The binder covered a largely helical patch on a DUF3562 domain-containing protein from Nocardia, where exposed phenylalanine and leucine side chains lay between a short loop and a pair of histidines. The starting design was a 79-residue minibinder that met this surface with its second and third helices. Nothing here was measured: the structures and the outcomes alike are predictions.

Target sequence, possibly one domain of the protein: MTTHENQQLDEVIERLTIRYPTIAPAEIADIVRHTYDHFAKAHVRDFVPLLVEHHIRDELGTPTGEIPPIPD

Starting binder: SLSKIEQLKILRNLMKAVVRDPTEKNLNAFFKQAKKIIKEFPEVKDRLLDVVELVQKEDEESYKKALIVLEKVIESEQN

Predicted complex (target, then binder):
Amino acid sequence: MTTHENQQLDEVIERLTIRYPTIAPAEIADIVRHTYDHFAKAHVRDFVPLLVEHHIRDELGTPTGEIPPIPD
Amino acid sequence: SLSKIEQLKILRNLMKAVVRDPTEKNLNAFFKQAKKIIKEFPEVKDRLLDVVELVQKEDEESYKKALIVLEKVIESEQN
């Protein structure tokens, strides 16, 4: 992972945290890292942060105000 | 400057070249054009990222699927 790519992934985490306020930021970061591992071997790196964010938004869908999965 | 539909048609031609002959040159040309369209026309970004994701799988069936998806994007932009 390059420094530029790492900075872009940090920005992805920030944007997703804002978009999904009911999900804990640490969980967002874990989801981002897991999704990133799926694209880690991509030939063209320019799209990796965009694909990570796209994939997560597609899986999580439109924010509905759901309560985050945190312990009682 | 070229319109959104003309740039999508250029991308389609590049995708066809990848399906026929997936050299590094043809793949790089495809990705360069896709990045240009996404930057200029963010409203098609999500649909084009579906196409890009398929191309990044780097196999013949995924290239063919990517072309089919791209054709649908073009069709919807023409009405």
């Amino acid at each position: 992972m390059t420094t530029h790519e790492n900075q872009q992934l940090d920005e992805v985490i920030e944007r997703l945290t804002i978009r999904y306020p009911t999900i804990a930021p640490a969980e967002i970061a874990d989801i981002v890292r897991h999704t990133y591992d799926h694209f880690a071997k991509a030939h063209v790196r320019d799209f990796v942060p965009l694909l990570v964010e796209h994939h997560i938004r597609d899986e999580l869908g439109t924010p509905t105000g759901e309560i985050p999965p945190i312990p009682d | 400057s070229l319109s959104k539909i003309e740039q999508l048609k250029i991308l389609r031609n590049l995708m066809k070249a990848v399906v026929r002959d997936p050299t590094e040159k043809n793949l790089n040309a495809f990705f360069k054009q896709a990045k240009k369209i996404i930057k200029e026309f963010p409203e098609v970004k999500d649909r084009l990222l579906d196409v890009v994701e398929l191309v990044q799988k780097e196999d013949e069936e995924s290239y063919k699927k990517a072309l089919i998806v791209l054709e649908k994007v073009i069709e919807s932009e023409q009405n």

From helix 2, binder Phe31 lay against target Val44 and Phe47, and binder Lys35 paired with target Asp46. From helix 3, binder Leu49 and Val52 covered target Phe47 and Leu51, while polar side chains around them reached target Phe39, Val44 and His54. Both chains had an aspartate at position 46.

## Variant 1: T23S

T23S removed a methyl group from binder Thr23, a loop residue with no lasting contact with the target. Put simply, the edited binder was predicted to stick about as tightly as before. The serine made no steady contact either, which probably explains the indifference. The starting design remained the current lead.

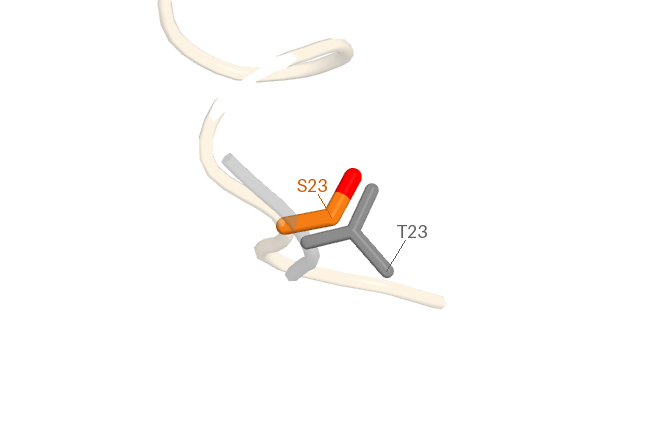
The T23S site, with the old side chain in gray and the new one in orange; target residues, blue in these close-ups, are too distant to appear. Each close-up shows one of several predicted models, with close polar atoms joined by dashes; some don't hold up in repeat predictions, and the text doesn't count them.

## Variant 2: K35M/L49D

K35M/L49D replaced binder Lys35, which formed a salt bridge with target Asp46 and leaned on Phe47, and binder Leu49, which touched target Phe47, Leu50, Leu51 and His54. Under these edits, the modelled interface became far weaker. The binder could no longer be placed reliably. Losing a salt bridge and pushing a carboxylate into a greasy patch could both have hurt, and their shares could not be separated.

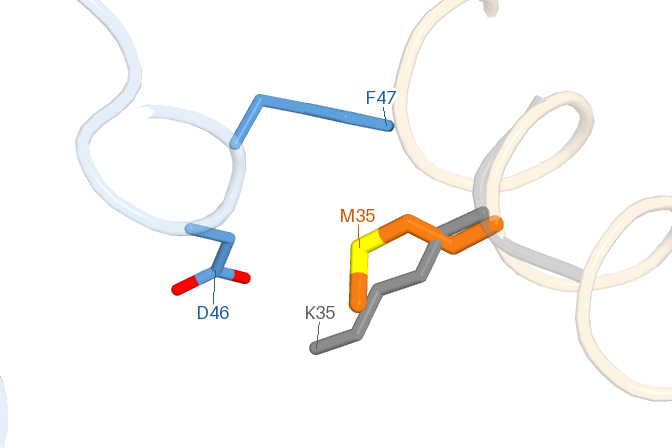
K35M beside target Asp46 and Phe47, with the variant superimposed on the earlier design's pose.

## Variant 3: L49H

L49H changed only binder Leu49, in its seat among target Phe47, Leu50, Leu51 and His54. Against the target, the L49H form was predicted to perform far worse than the current lead. Again no trustworthy binding arrangement emerged. A flat, polar imidazole was probably a poor substitute for a branched hydrocarbon on this mostly nonpolar surface.

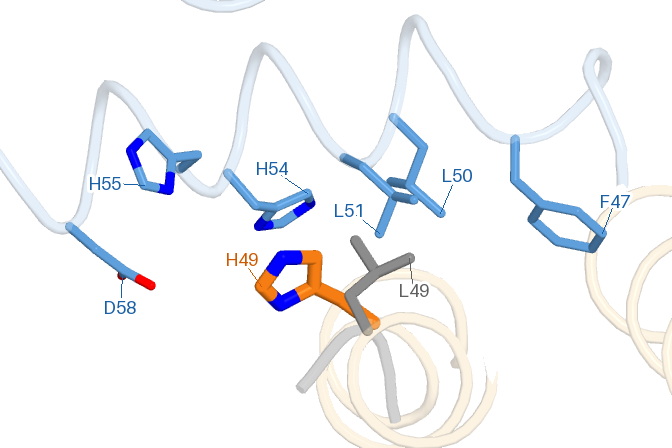
L49H among target Phe47, Leu50, Leu51, His54, His55 and Asp58.

## Variant 4: V52T

V52T put a hydroxyl in place of a methyl on binder Val52, which rested on target Phe47 and Leu51. What it did, basically, was reduce predicted binding. Thr52 kept target Phe47 but lost Leu51, and binder Leu49 came away from target Leu50. Since threonine and valine are nearly the same shape, the added polarity was the likely cause.

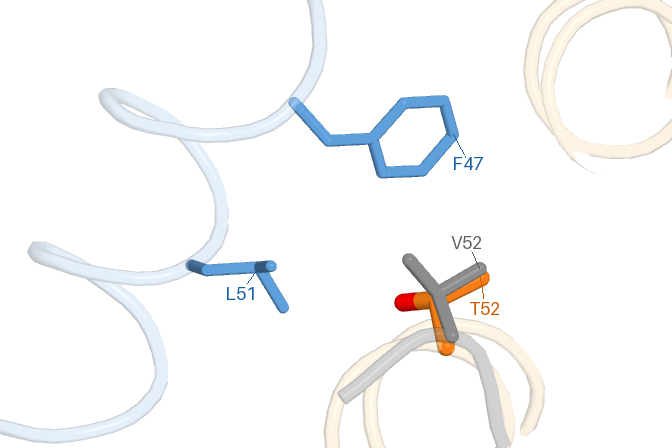
V52T next to target Phe47 and Leu51.

## Variant 5: L49K/E58R

L49K/E58R placed positive charges at binder Leu49, on the patch around target Leu50 and Leu51, and at binder Glu58, a loop residue that grazed target His43. Introducing the pair sharply lowered the computed affinity. No dependable model of the complex resulted. The earlier results at position 49 made the lysine the likelier culprit, since burying a charge is costly, but the arginine was not tested alone.

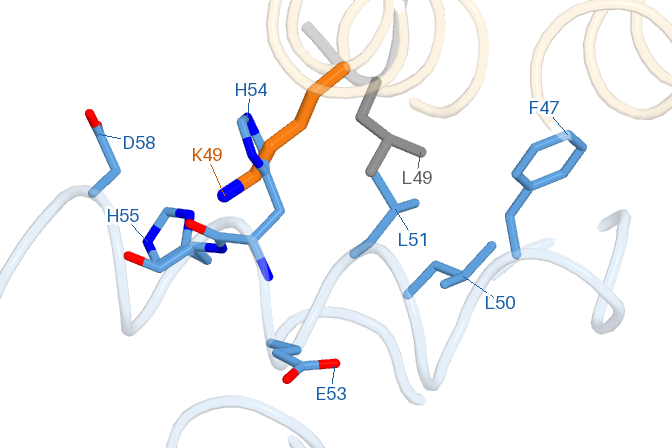
L49K overlaid on the earlier design's pose, near target residues including Phe47, Leu50, Leu51 and His54.

## Variant 6: F31I/Q56I

F31I/Q56I replaced binder Phe31, which lay on target Val44 and Phe47, and binder Gln56, which hydrogen-bonded to the backbone of target Val44 and touched Leu51. Put simply, the pair was predicted to make the binder stick more tightly, and this variant became the current lead.

Ile31 kept the old contacts and added target Asp46. Ile56 gave up the hydrogen bond but nestled against target Phe39, Val44 and Leu51, while binder Val52 lost touch with Leu51. Covering that nonpolar cluster plausibly outweighed the lost bond, though this variant alone could not assign the credit.

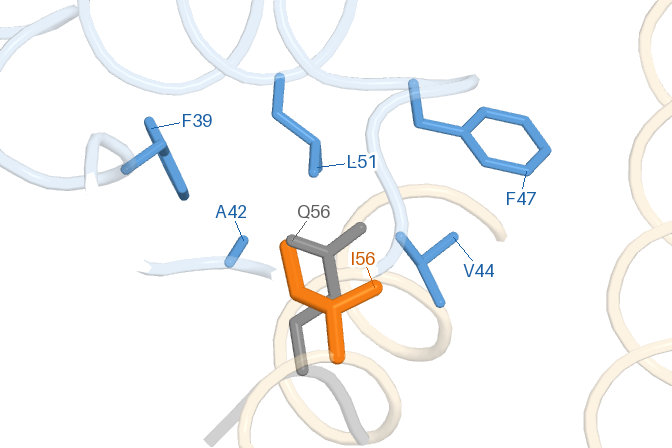
Q56I among target Phe39, Ala42, Val44, Phe47 and Leu51.

## Variant 7: L49M

L49M swapped binder Leu49, still against target Phe47, Leu50, Leu51 and His54, for an unbranched hydrophobic residue. Under this edit, the predicted interface became weaker. Methionine reached the same partners, and binder Glu58 gained contact with target His43, but binder Asp46 stopped resting on target His54. Hydrophobicity alone seemed insufficient; the longer, more flexible chain may have fitted less snugly.

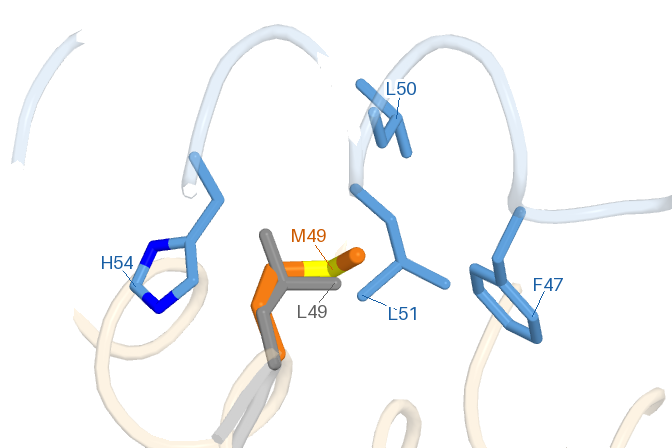
L49M against target Phe47, Leu50, Leu51 and His54.

## Variant 8: V52I

V52I added a carbon to binder Val52, which by now touched only target Phe47. The V52I form performed better than the current lead in the prediction and took its place. Ile52 still touched only Phe47, so no new partner explained the gain. The larger side chain may simply have filled the space beside the ring more completely.

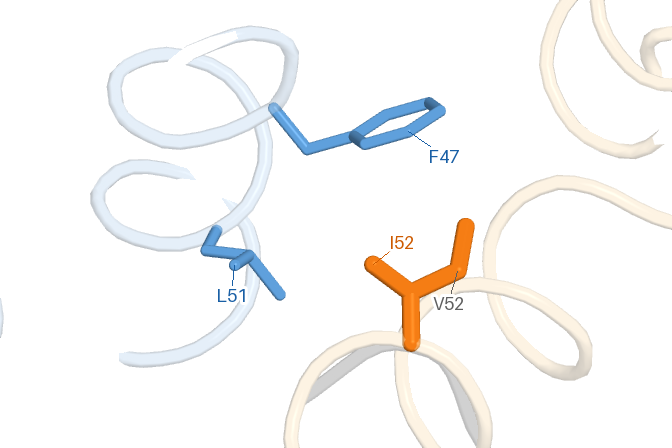
V52I beside target Phe47 and Leu51.

## Variant 9: K45R/E53H

K45R/E53H altered binder Lys45, which brushed target Leu50, and binder Glu53, which lay against target Phe39 and His55 and hydrogen-bonded to the latter. In essence, the pair left predicted binding as it was, and it was not kept. Arg45 sat near the like charge of target Arg57, while His53 touched target Phe39 and Leu51 without the hydrogen bond. The effects may have been small or may have cancelled.

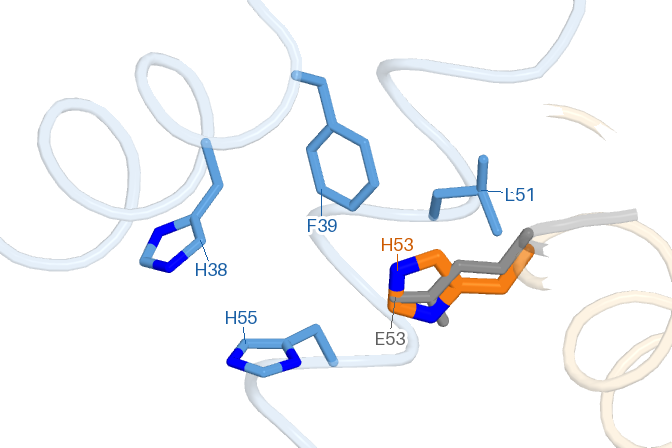
E53H near target His38, Phe39, Leu51 and His55.

## Variant 10: I52A/I56E

I52A/I56E shortened binder Ile52, on target Phe47, and put a charge in place of binder Ile56, on target Phe39 and Val44. Introducing these edits greatly lowered the expected affinity. Ala52 still reached Phe47, but Glu56 kept only Val44. Binder Lys35, Ile38 and Glu53 lost packing against target Asp46, Phe47 and Phe39, respectively, although binder Glu58 gained contacts with target His43. Thinner hydrophobic cover probably did the damage, with neither edit isolated.

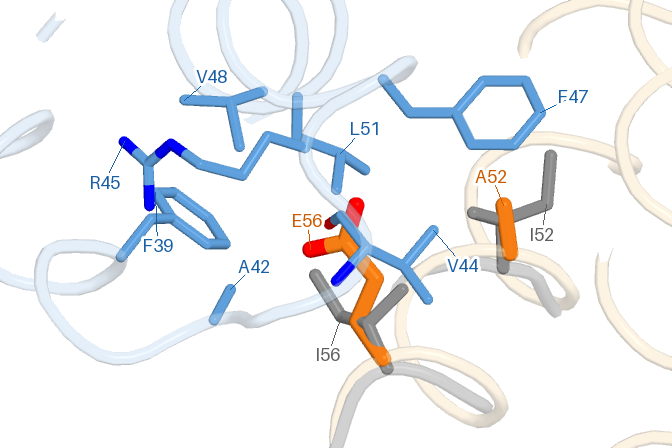
I52A and I56E with surrounding target residues, including Phe39, Val44, Phe47 and Leu51.

## Variant 11: D46L

D46L replaced binder Asp46, which both rested on target His54 and hydrogen-bonded to it. Put simply, the binder was predicted to stick far less tightly. Leucine still touched His54 but could not form the bond, and a new contact between binder Glu58 and target His43 did not compensate. This edge of the site appeared to need a polar partner for the histidine.

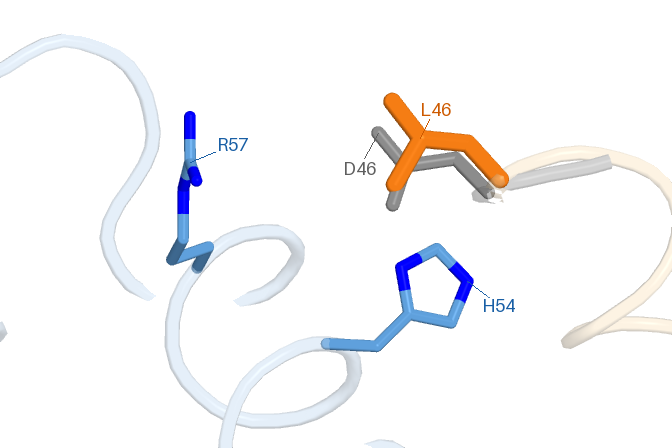
Binder edit D46L beside target His54 and Arg57.

## Variant 12: L49V

L49V shortened binder Leu49, which spanned target Phe47, Leu50, Leu51 and His54. Under this edit, the computed interface became much weaker. Val49 reached only His54. Neighbouring contacts shifted too: binder Ile38 moved from target Phe47 to Leu50, and binder Asp50 lost its hydrogen bond to target His54. Valine was probably too short, and together the substitutions here suggested a need for leucine's shape as well as its greasiness.

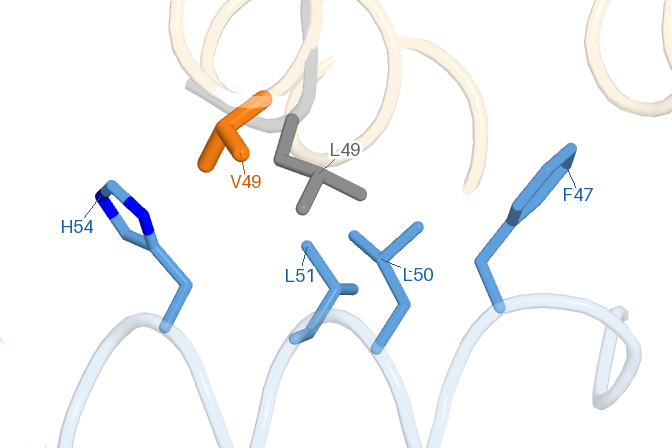
L49V with target Phe47, Leu50, Leu51 and His54.

## Variant 13: E58D

E58D trimmed a methylene from binder Glu58, which skimmed target His43 and Val44. Against the target, the E58D form was predicted to do worse than the current lead. Asp58 retained only a glancing contact with His43. Shorter reach may have mattered, but such faint contacts did not really explain the loss.

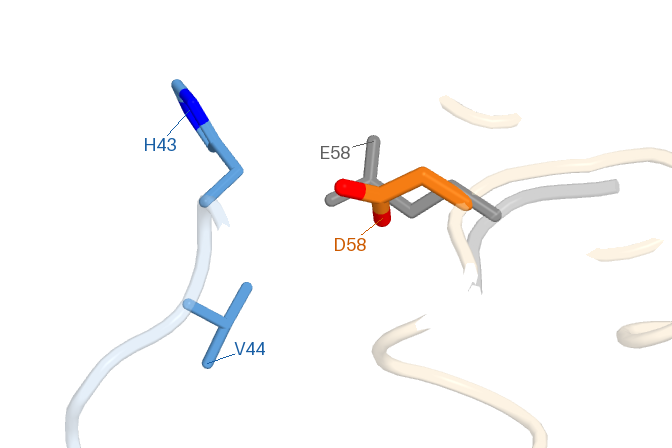
E58D near target His43 and Val44.

## Variant 14: I31F

I31F restored the original residue at binder position 31, where isoleucine touched target Val44, Asp46 and Phe47. What the reversal did, basically, was leave modelled binding about where it was, so Ile31 stayed. Phe31 touched target Val44 and Phe47, and binder Ile38 lost contact with Phe47. Either hydrophobic residue seemed to serve, which pointed to Q56I as the main source of the gain in variant 6.

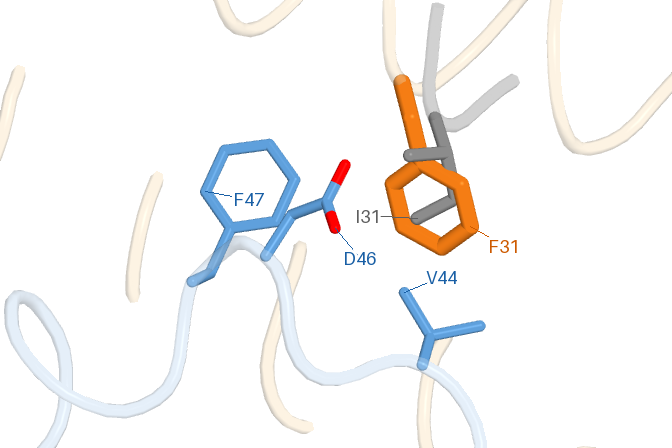
I31F against target Val44, Asp46 and Phe47.

## Variant 15: E53D

E53D shortened binder Glu53, which touched target Phe39 and His55 and hydrogen-bonded to that histidine. Introducing it raised the predicted affinity, and this variant became the current lead. Asp53 kept the hydrogen bond and now lay against target Leu51. Binder Ile56 also regained Leu51, and binder Glu58 settled against target His43. The shorter acid may have held His55 with less flexibility while letting its neighbours sit closer.

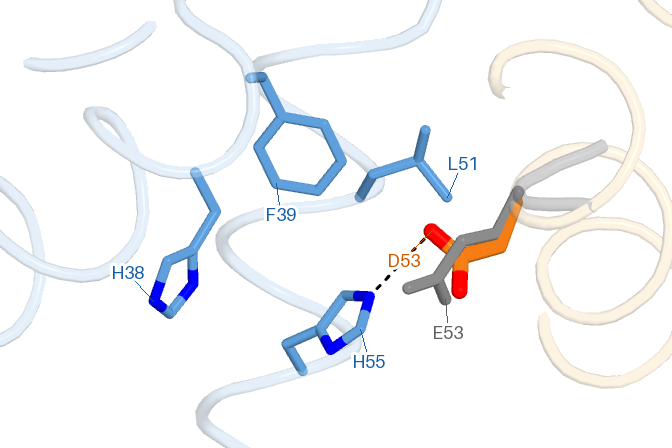
E53D among target His38, Phe39, Leu51 and His55.

## Variant 16: K16R/L27V

K16R/L27V changed binder Lys16, on helix 1 with no stable target contact, and binder Leu27, which rested on target Val44. Put simply, the binder was expected to stick much as before, and the edits were dropped. Arg16 found no steady partner, Val27 only grazed Val44, and binder Glu58 gained a hydrogen bond to the backbone of target His43. The Leu27 contact was perhaps minor, or its loss was offset.

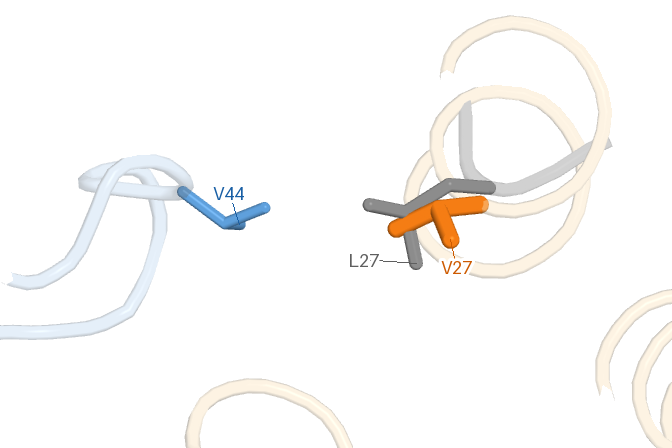
L27V beside target Val44.

## Variant 17: I68T

I68T put a polar residue at binder Ile68, on helix 4 and outside the interface. The I68T form was predicted to perform on a par with the current lead and was not adopted. Thr68 did not engage the target either. Binder Asp50 was no longer close to the like charge of target Asp58, with no evident benefit.

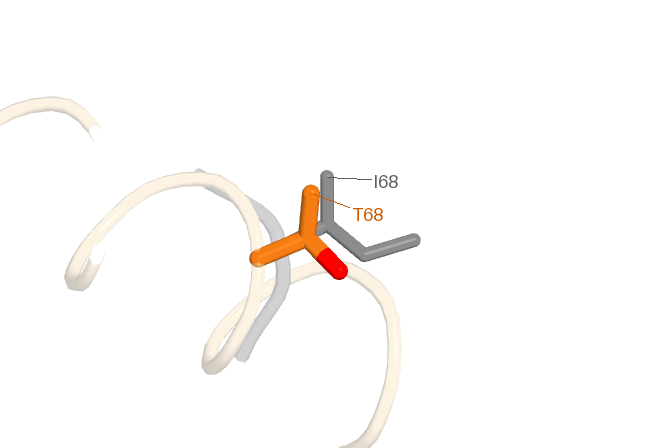
The I68T site, with no target residue near enough to be drawn.

## The final design

The best design was variant 15, which carried F31I/V52I/E53D/Q56I. It was predicted to bind far better than the starting design, and its interface was modelled with confidence.

Final binder: SLSKIEQLKILRNLMKAVVRDPTEKNLNAFIKQAKKIIKEFPEVKDRLLDVIDLVIKEDEESYKKALIVLEKVIESEQN

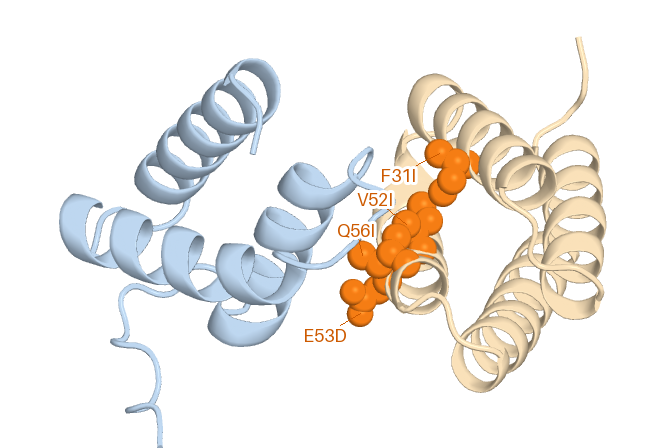
The final complex, with the target in pale blue, the binder in pale orange and the side chains that differ from the start as orange spheres.

## What this target wanted

The predictions favored a closely fitted hydrophobic centre on binder helix 3. Leucine at position 49, over target Leu50, Leu51 and His54, beat every replacement tried. Isoleucine suited position 52 against target Phe47 and, apparently, position 56 against target Phe39, Val44 and Leu51. On helix 2, position 31 accepted isoleucine or phenylalanine, and Lys35 kept its salt bridge to target Asp46, though its worth was never isolated.

Around that centre, the predictions favored acids of particular lengths facing the target's histidines: binder Asp46 for His54, binder Asp53 for His55, and glutamate over aspartate at binder position 58 near His43. Edits at binder positions 16, 23 and 68, away from the target, made little difference. The changes to avoid, on these predictions, were putting polar, charged or undersized side chains in the centre, altering the shape of Leu49, and trading binder Asp46's hydrogen bond to target His54 for a purely hydrophobic contact.